# Side-chain preferences at a nanobody interface with a DUF2769 protein

## The target and its site

The target is a DUF2769 domain-containing protein, and the sequence used here may be just one domain of it. The binder is a nanobody (VHH) of 118 residues. All structures and effects described below are computed predictions, and binding has not been measured.

Target sequence: MAKVKDTPENLKICLQGNCDKCPSYPEGSGEGLYCARSKSKKPIERKGCNCPECPVWIDNGLSGMYYCIKGSAI

Starting nanobody: QVQLQESGGGLVQAGGSLRLSCAASGSISSNNYMGWYRQAPGKEREFVAAINDYGRAAYADSVKGRFTISRDNAKNTVYLQMNSLKPEDTAVYYCAVILTYYGYRRYWGQGTQVTVSS

Residues are numbered sequentially along each chain, without an antibody numbering scheme. The site joins a helical stretch of the target, containing P52, E53, P55, W57, I58 and D59, to a second patch formed by helical I13 and the loop residues Q16, G17 and N18. It offers hydrophobic surface, acidic side chains and exposed backbone.

In the starting model, target E53 is surrounded by binder Y37, R45, I98, R106 and W108, and forms salt bridges with both arginines. Binder Y33, F47 and A50 cover the helix from P55 to D59, while binder Y104 reaches the second patch. Each candidate carries one or more mutations in the binder and is compared with the reference, the best design up to that point.

## Contacts around target E53 and D59

The first candidate combines Y33I, G103A and R106N, and its predicted affinity is lower. In the reference, Y33 of CDR1 lies against target P55, I58 and D59 and hydrogen-bonds to D59. In CDR3, G103 grazes target Q16, and R106 pairs with target E53 and hydrogen-bonds to the G17 backbone. The candidate cannot be placed reliably, and the loss cannot be assigned to any one mutation.

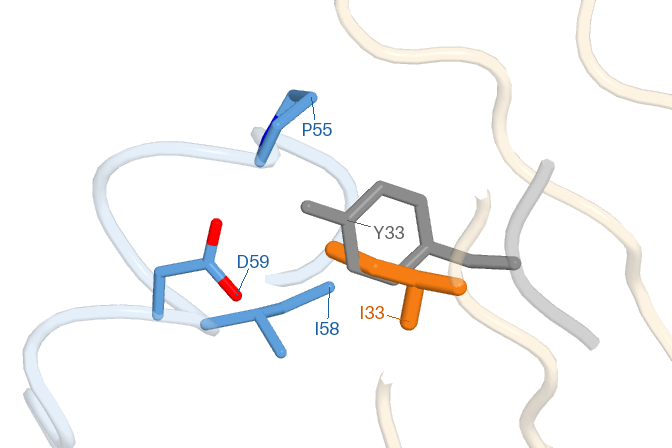
Binder Y33I beside target P55, I58 and D59, with the old side chain in gray, the new one in orange and target residues in blue. These views use one predicted model apiece and draw its polar contacts as dashes; the discussion ignores those that don't recur across predictions.

Y33R, G103V and R106M together are expected to reduce affinity sharply. Again no dependable binding mode emerges. Methionine lacks the charge of R106 and arginine lacks the ring of Y33, but these possible costs are not separated here.

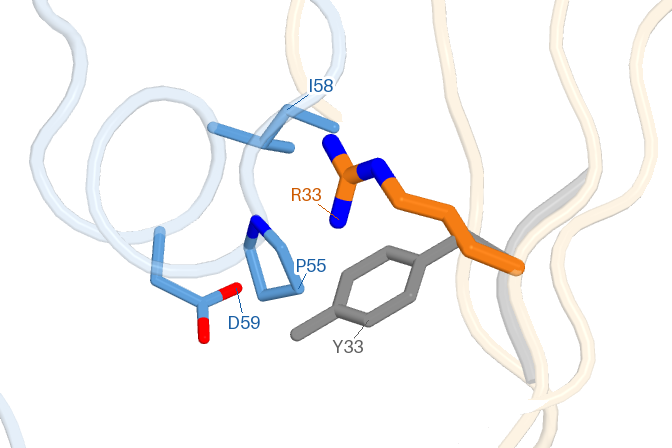
Y33R near target P55, I58 and D59, with the variant laid onto the earlier design's pose.

With I98L alone, predicted affinity is lower. I98 of CDR3 rests against target E53, and the leucine variant has no trustworthy placement. As the two side chains are isomers, the position appears sensitive to shape, perhaps to branching close to the backbone.

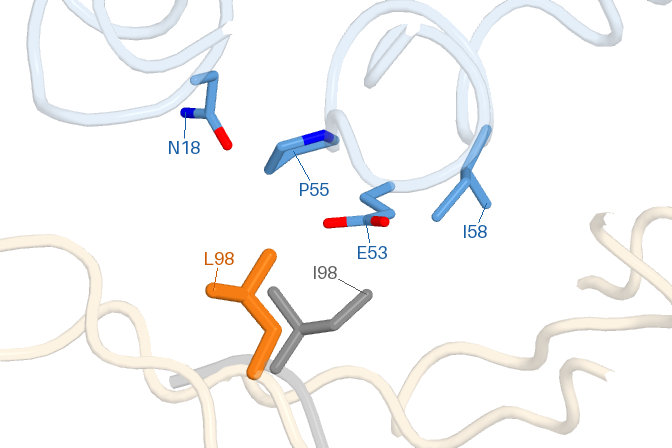
I98L with target N18, E53, P55 and I58.

R106Q is expected to reduce affinity and leaves the binding mode uncertain. Glutamine can still donate a hydrogen bond, as arginine does to the target G17 backbone, but it is shorter and neutral. Reach or positive charge near target E53 may therefore matter.

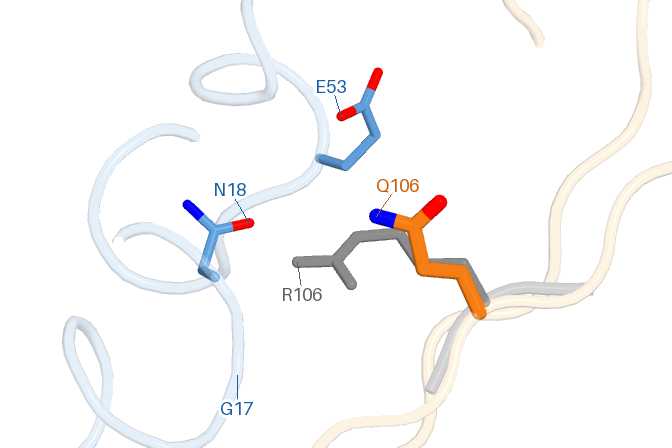
R106Q with target G17, N18 and E53.

Y33K gives a much lower predicted affinity. Lysine could in principle pair with target D59, yet the model finds no convincing complex. A flexible charged chain is probably a poor substitute for a ring lying on target P55 and I58.

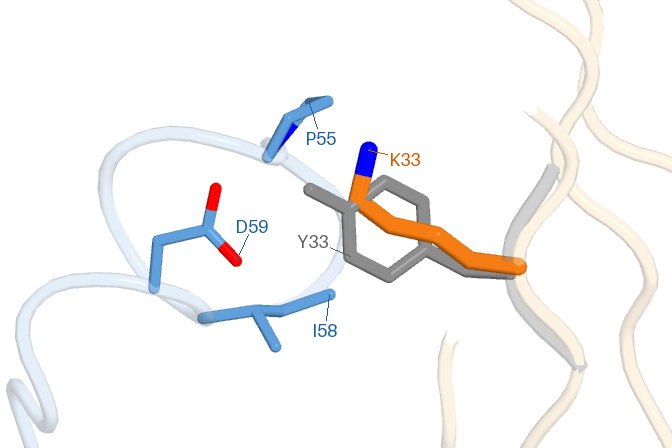
Y33K near target P55, I58 and D59, with the variant laid onto the earlier design's pose.

Y33R, now on its own, is expected to reduce affinity greatly, again without a reliable structure. This mutation is thus enough for a loss like that of the earlier triple mutant. Charge complementary to target D59 does not seem to compensate for the missing ring.

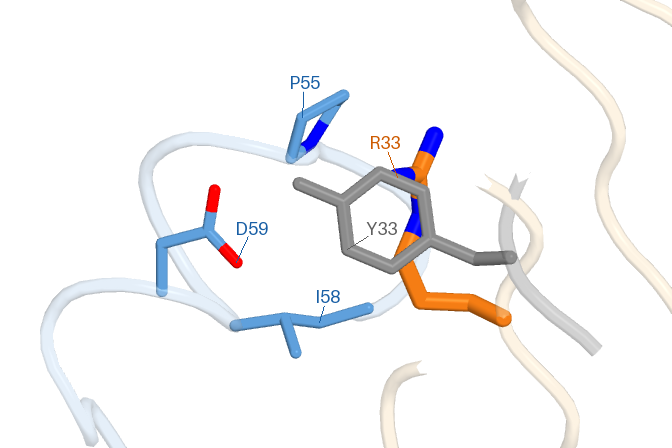
Y33R with target P55, I58 and D59.

For I98G, predicted affinity is far lower, and the position of the binder is unresolved. Glycine removes the side chain that meets target E53, which may leave a cavity and loosen the base of CDR3.

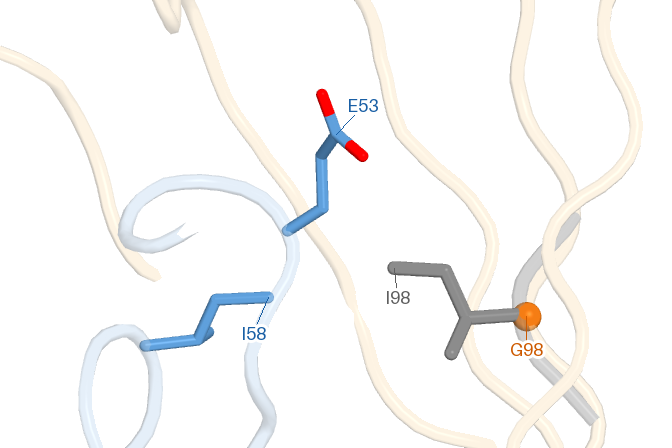
I98G near target E53 and I58, with the variant laid onto the earlier design's pose.

Y33H is expected to enhance affinity, and this candidate becomes the reference. Histidine keeps the contacts with target P55 and I58 and the hydrogen bond to D59, suggesting that a flat, polar ring suits this spot. CDR3 also shifts: binder I98 gains target P55, T100 meets target I13, and G103 forms a backbone hydrogen bond with target Q16. Binder Y104 leaves target I13, Q16 and P55. The benefit may come partly from this rearrangement.

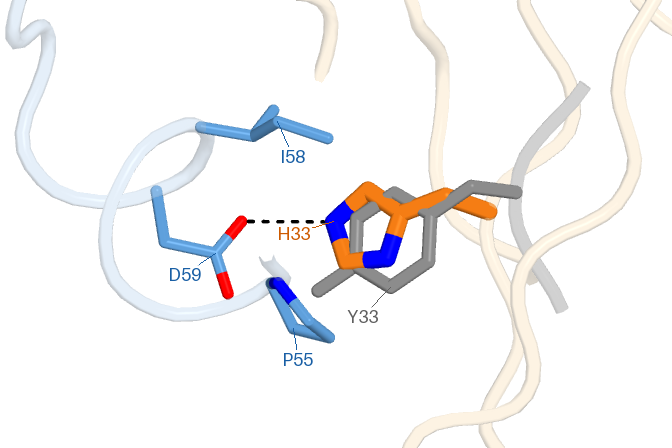
Y33H with target P55, I58 and D59.

## CDR3 at the Q16 loop and CDR2 at the helix

Y104G is expected to reduce affinity. The tyrosine now rests on target G17, whereas glycine only brushes target I13 and Q16. Binder A58 gains contact with target I58, but the G103 bond to target Q16, the R45 salt bridge to target E53 and the Y37 packing against target P52 disappear. In this background, the mutation seems to disturb the interface well beyond its own position.

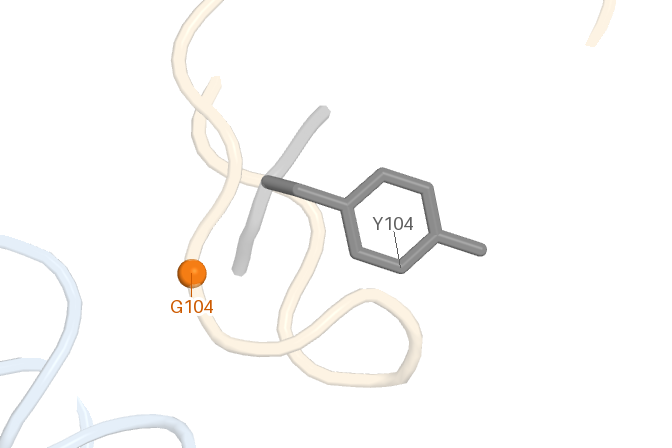
Y104G, with the old binder laid onto the new pose and no target residue close enough to be drawn.

G103H leaves predicted affinity essentially unchanged, and the reference is retained. The backbone hydrogen bond to target Q16 is lost, and histidine finds no lasting partner. That bond appears dispensable here.

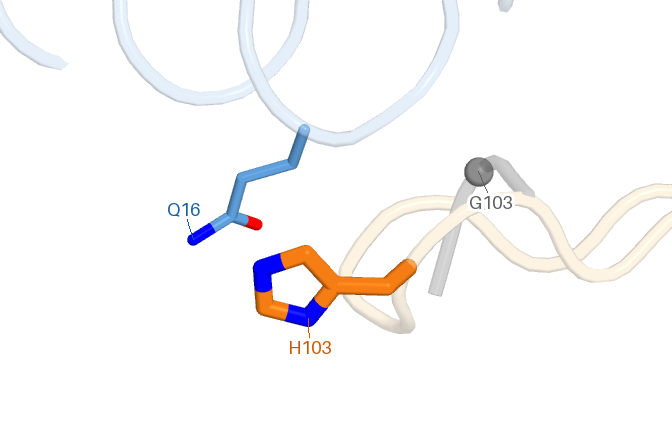
G103H near target Q16, with the old binder laid onto the new pose.

Combining R56G, Y104F and R106Y makes predicted affinity much lower. In the reference, R56 of CDR2 hydrogen-bonds to the target D59 backbone, Y104 touches target G17, and R106 engages target G17, N18 and E53. The candidate has no dependable placement. Removing both arginines near an acidic site is a plausible cause, though no mutation is isolated.

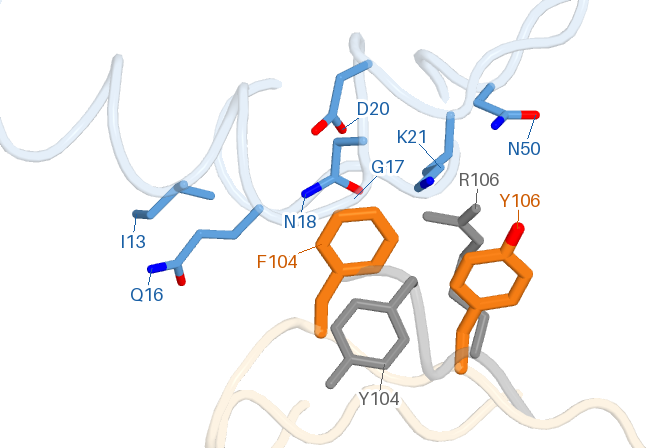
Y104F and R106Y near target I13, Q16, G17, N18, D20, K21 and N50, with the variant laid onto the earlier design's pose.

A58F, G103S and Y104G together are expected to enhance affinity, and all three pass into the new reference. In CDR2, F58 lies against target I58 and D59, where alanine only skimmed I58. The backbone hydrogen bond to target Q16 moves from binder position 103 to G104, leaving S103 in light contact with target Q16 and G17. Binder R56 loses its bond to target D59. Since Y104G alone is unfavorable, its effect evidently depends on its companions, and the gain belongs to the combination.

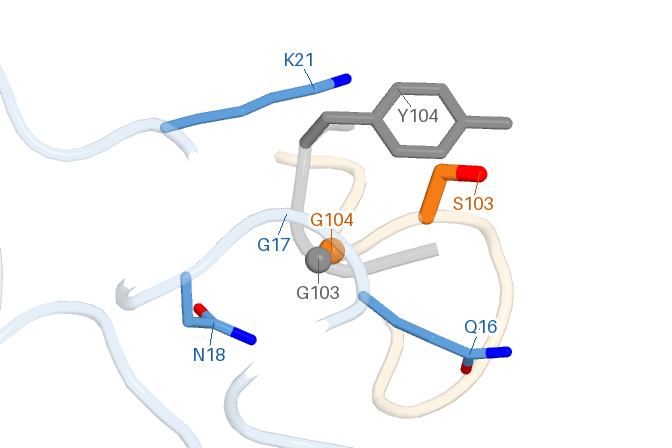
Y104G and G103S with target Q16, G17, N18 and K21.

With N52Q, F58W and I98P, predicted affinity is far lower and no credible complex forms in the model. N52 of CDR2 has no steady partner to lose. Tryptophan could crowd target I58 and D59, while proline could distort CDR3 where I98 meets target E53 and P55. Their separate effects are unknown.

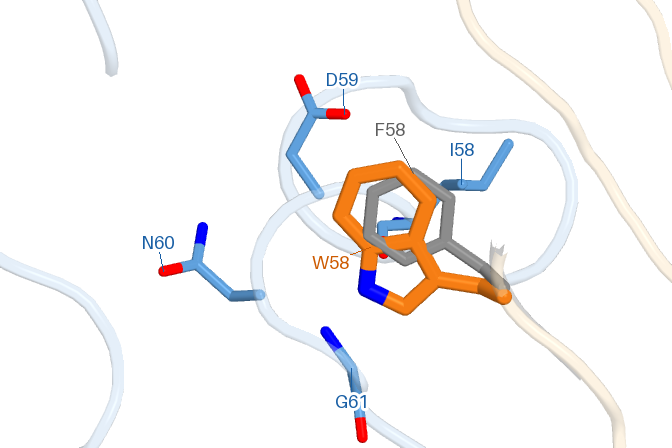
F58W near target I58, D59, N60 and G61, with the variant laid onto the earlier design's pose.

## Binder side chains facing target E53 and I58

R106K yields a higher predicted affinity and is carried forward in the reference. Lysine keeps the hydrogen bonds to target N18 and the G17 backbone and still lies along target E53. The salt bridge to E53 is lost, as is a contact between binder Y101 and target I13, so the contacts do not explain the gain. Taken with R106Q, the result suggests that a long, positive donor is useful even without that salt bridge.

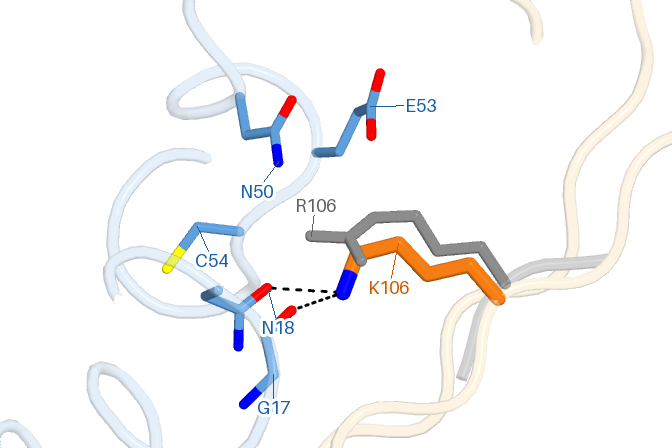
R106K with target G17, N18, N50, E53 and C54.

I98T is expected to reduce affinity substantially, and the binding mode becomes uncertain. Threonine retains the branching of isoleucine but is smaller and polar. Alongside the leucine and glycine results, this implies that contact with target E53 and P55 calls for both hydrophobic bulk and a particular shape.

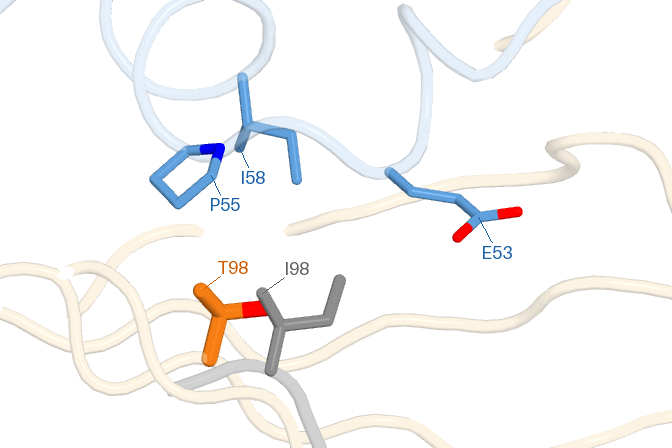
I98T with target E53, P55 and I58.

For F58S, predicted affinity is about the same, so phenylalanine stays. Serine exchanges packing against target I58 and D59 for a hydrogen bond to the I58 backbone, and binder R56 recovers its bond to the target D59 backbone. These polar contacts may offset the missing ring.

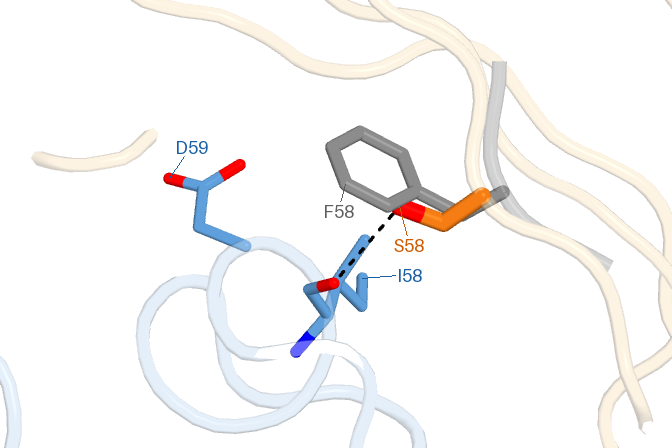
F58S with target I58 and D59.

The candidate carrying I98K, T100A and K106P has a much lower predicted affinity. K98 still touches target P55 and hydrogen-bonds to N18, but leaves E53. A100 gives up the contacts of threonine with target I13 and P55. P106 remains against target E53 but cannot donate the bonds to G17 and N18, and binder Y37 also loses E53. The damage may be spread across all three mutations.

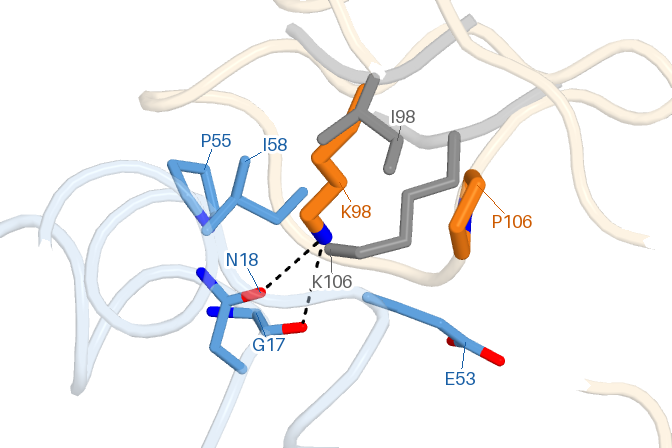
I98K and K106P with target G17, N18, E53, P55 and I58.

R56T, F58L and Y101N are jointly expected to reduce affinity. L58 meets target W57, I58 and G61, and T56 loses only a faint contact with target D59. In CDR3, N101 drops the hydrogen bond and packing that tyrosine makes with target E9. Binder Y102 replaces T100 at target I13, and F47 gains target P52. Losing E9 is a possible explanation, but it is not tested alone.

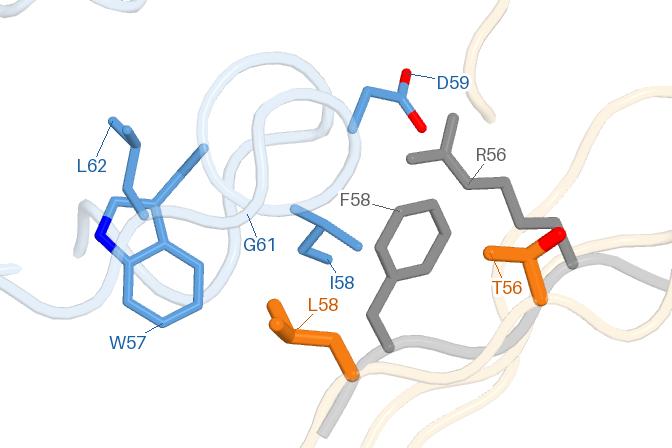
F58L and R56T with target W57, I58, D59, G61 and L62.

F58N is expected to have little effect on affinity, and the reference stands. Asparagine touches target I58 and hydrogen-bonds to its backbone, while binder F47 gains target I58 and R56 again bonds to the target D59 backbone. As with serine, polar contacts seem able to stand in for the aromatic ones.

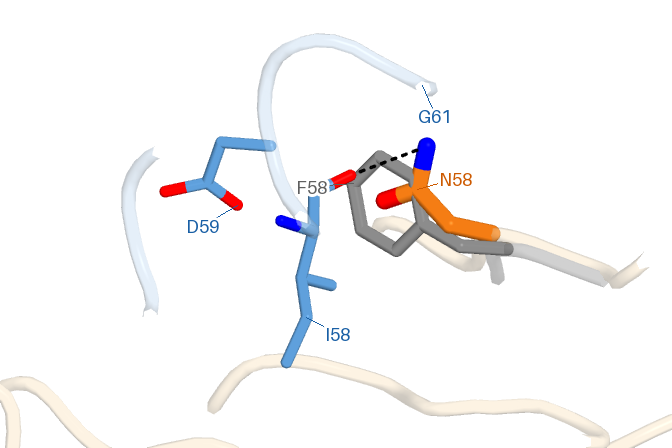
F58N with target I58, D59 and G61.

## The interface as a whole

The best design overall carries Y33H, A58F, G103S, Y104G and R106K. Its predicted affinity is much higher than that of the starting nanobody, although the modelled interface is only moderately confident.

Final nanobody: QVQLQESGGGLVQAGGSLRLSCAASGSISSNNHMGWYRQAPGKEREFVAAINDYGRAFYADSVKGRFTISRDNAKNTVYLQMNSLKPEDTAVYYCAVILTYYSGRKYWGQGTQVTVSS

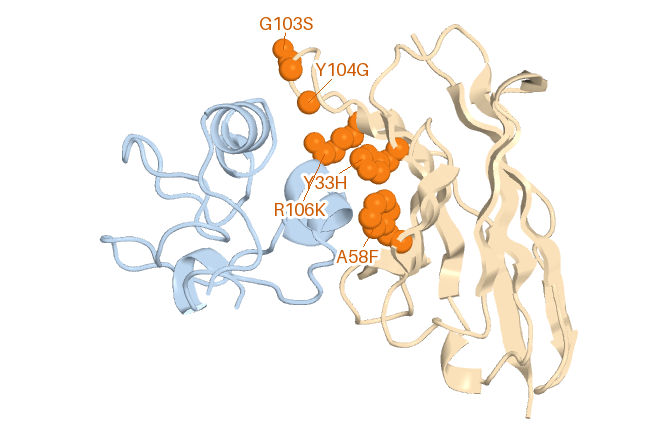
The whole final complex, with the target in pale blue, the binder in pale orange and the side chains that differ from the start as orange spheres.

The predictions favor a binder that encloses target E53 and covers the adjacent P55 and I58. Binder position 33 prefers a flat ring able to hydrogen-bond to target D59, with histidine ahead of tyrosine. Position 98 prefers isoleucine over every replacement tried. Position 106 favors a long, positive donor to target G17 and N18, with lysine ahead of arginine. Framework Y37, R45, F47 and W108, together with A50 of CDR2, complete the contacts along the helix, although none is varied here.

The edges are more permissive. Binder position 58 accepts phenylalanine, serine or asparagine with similar predicted affinity. G104 bonds to the target Q16 backbone, but is favored only as introduced with A58F and G103S. Binder T100 and Y101 reach target I13 and E9 respectively and seem worth keeping, on evidence from combined mutations alone. The predictions argue against lysine or arginine at binder position 33, against reshaping or shrinking I98, and against a neutral side chain at 106.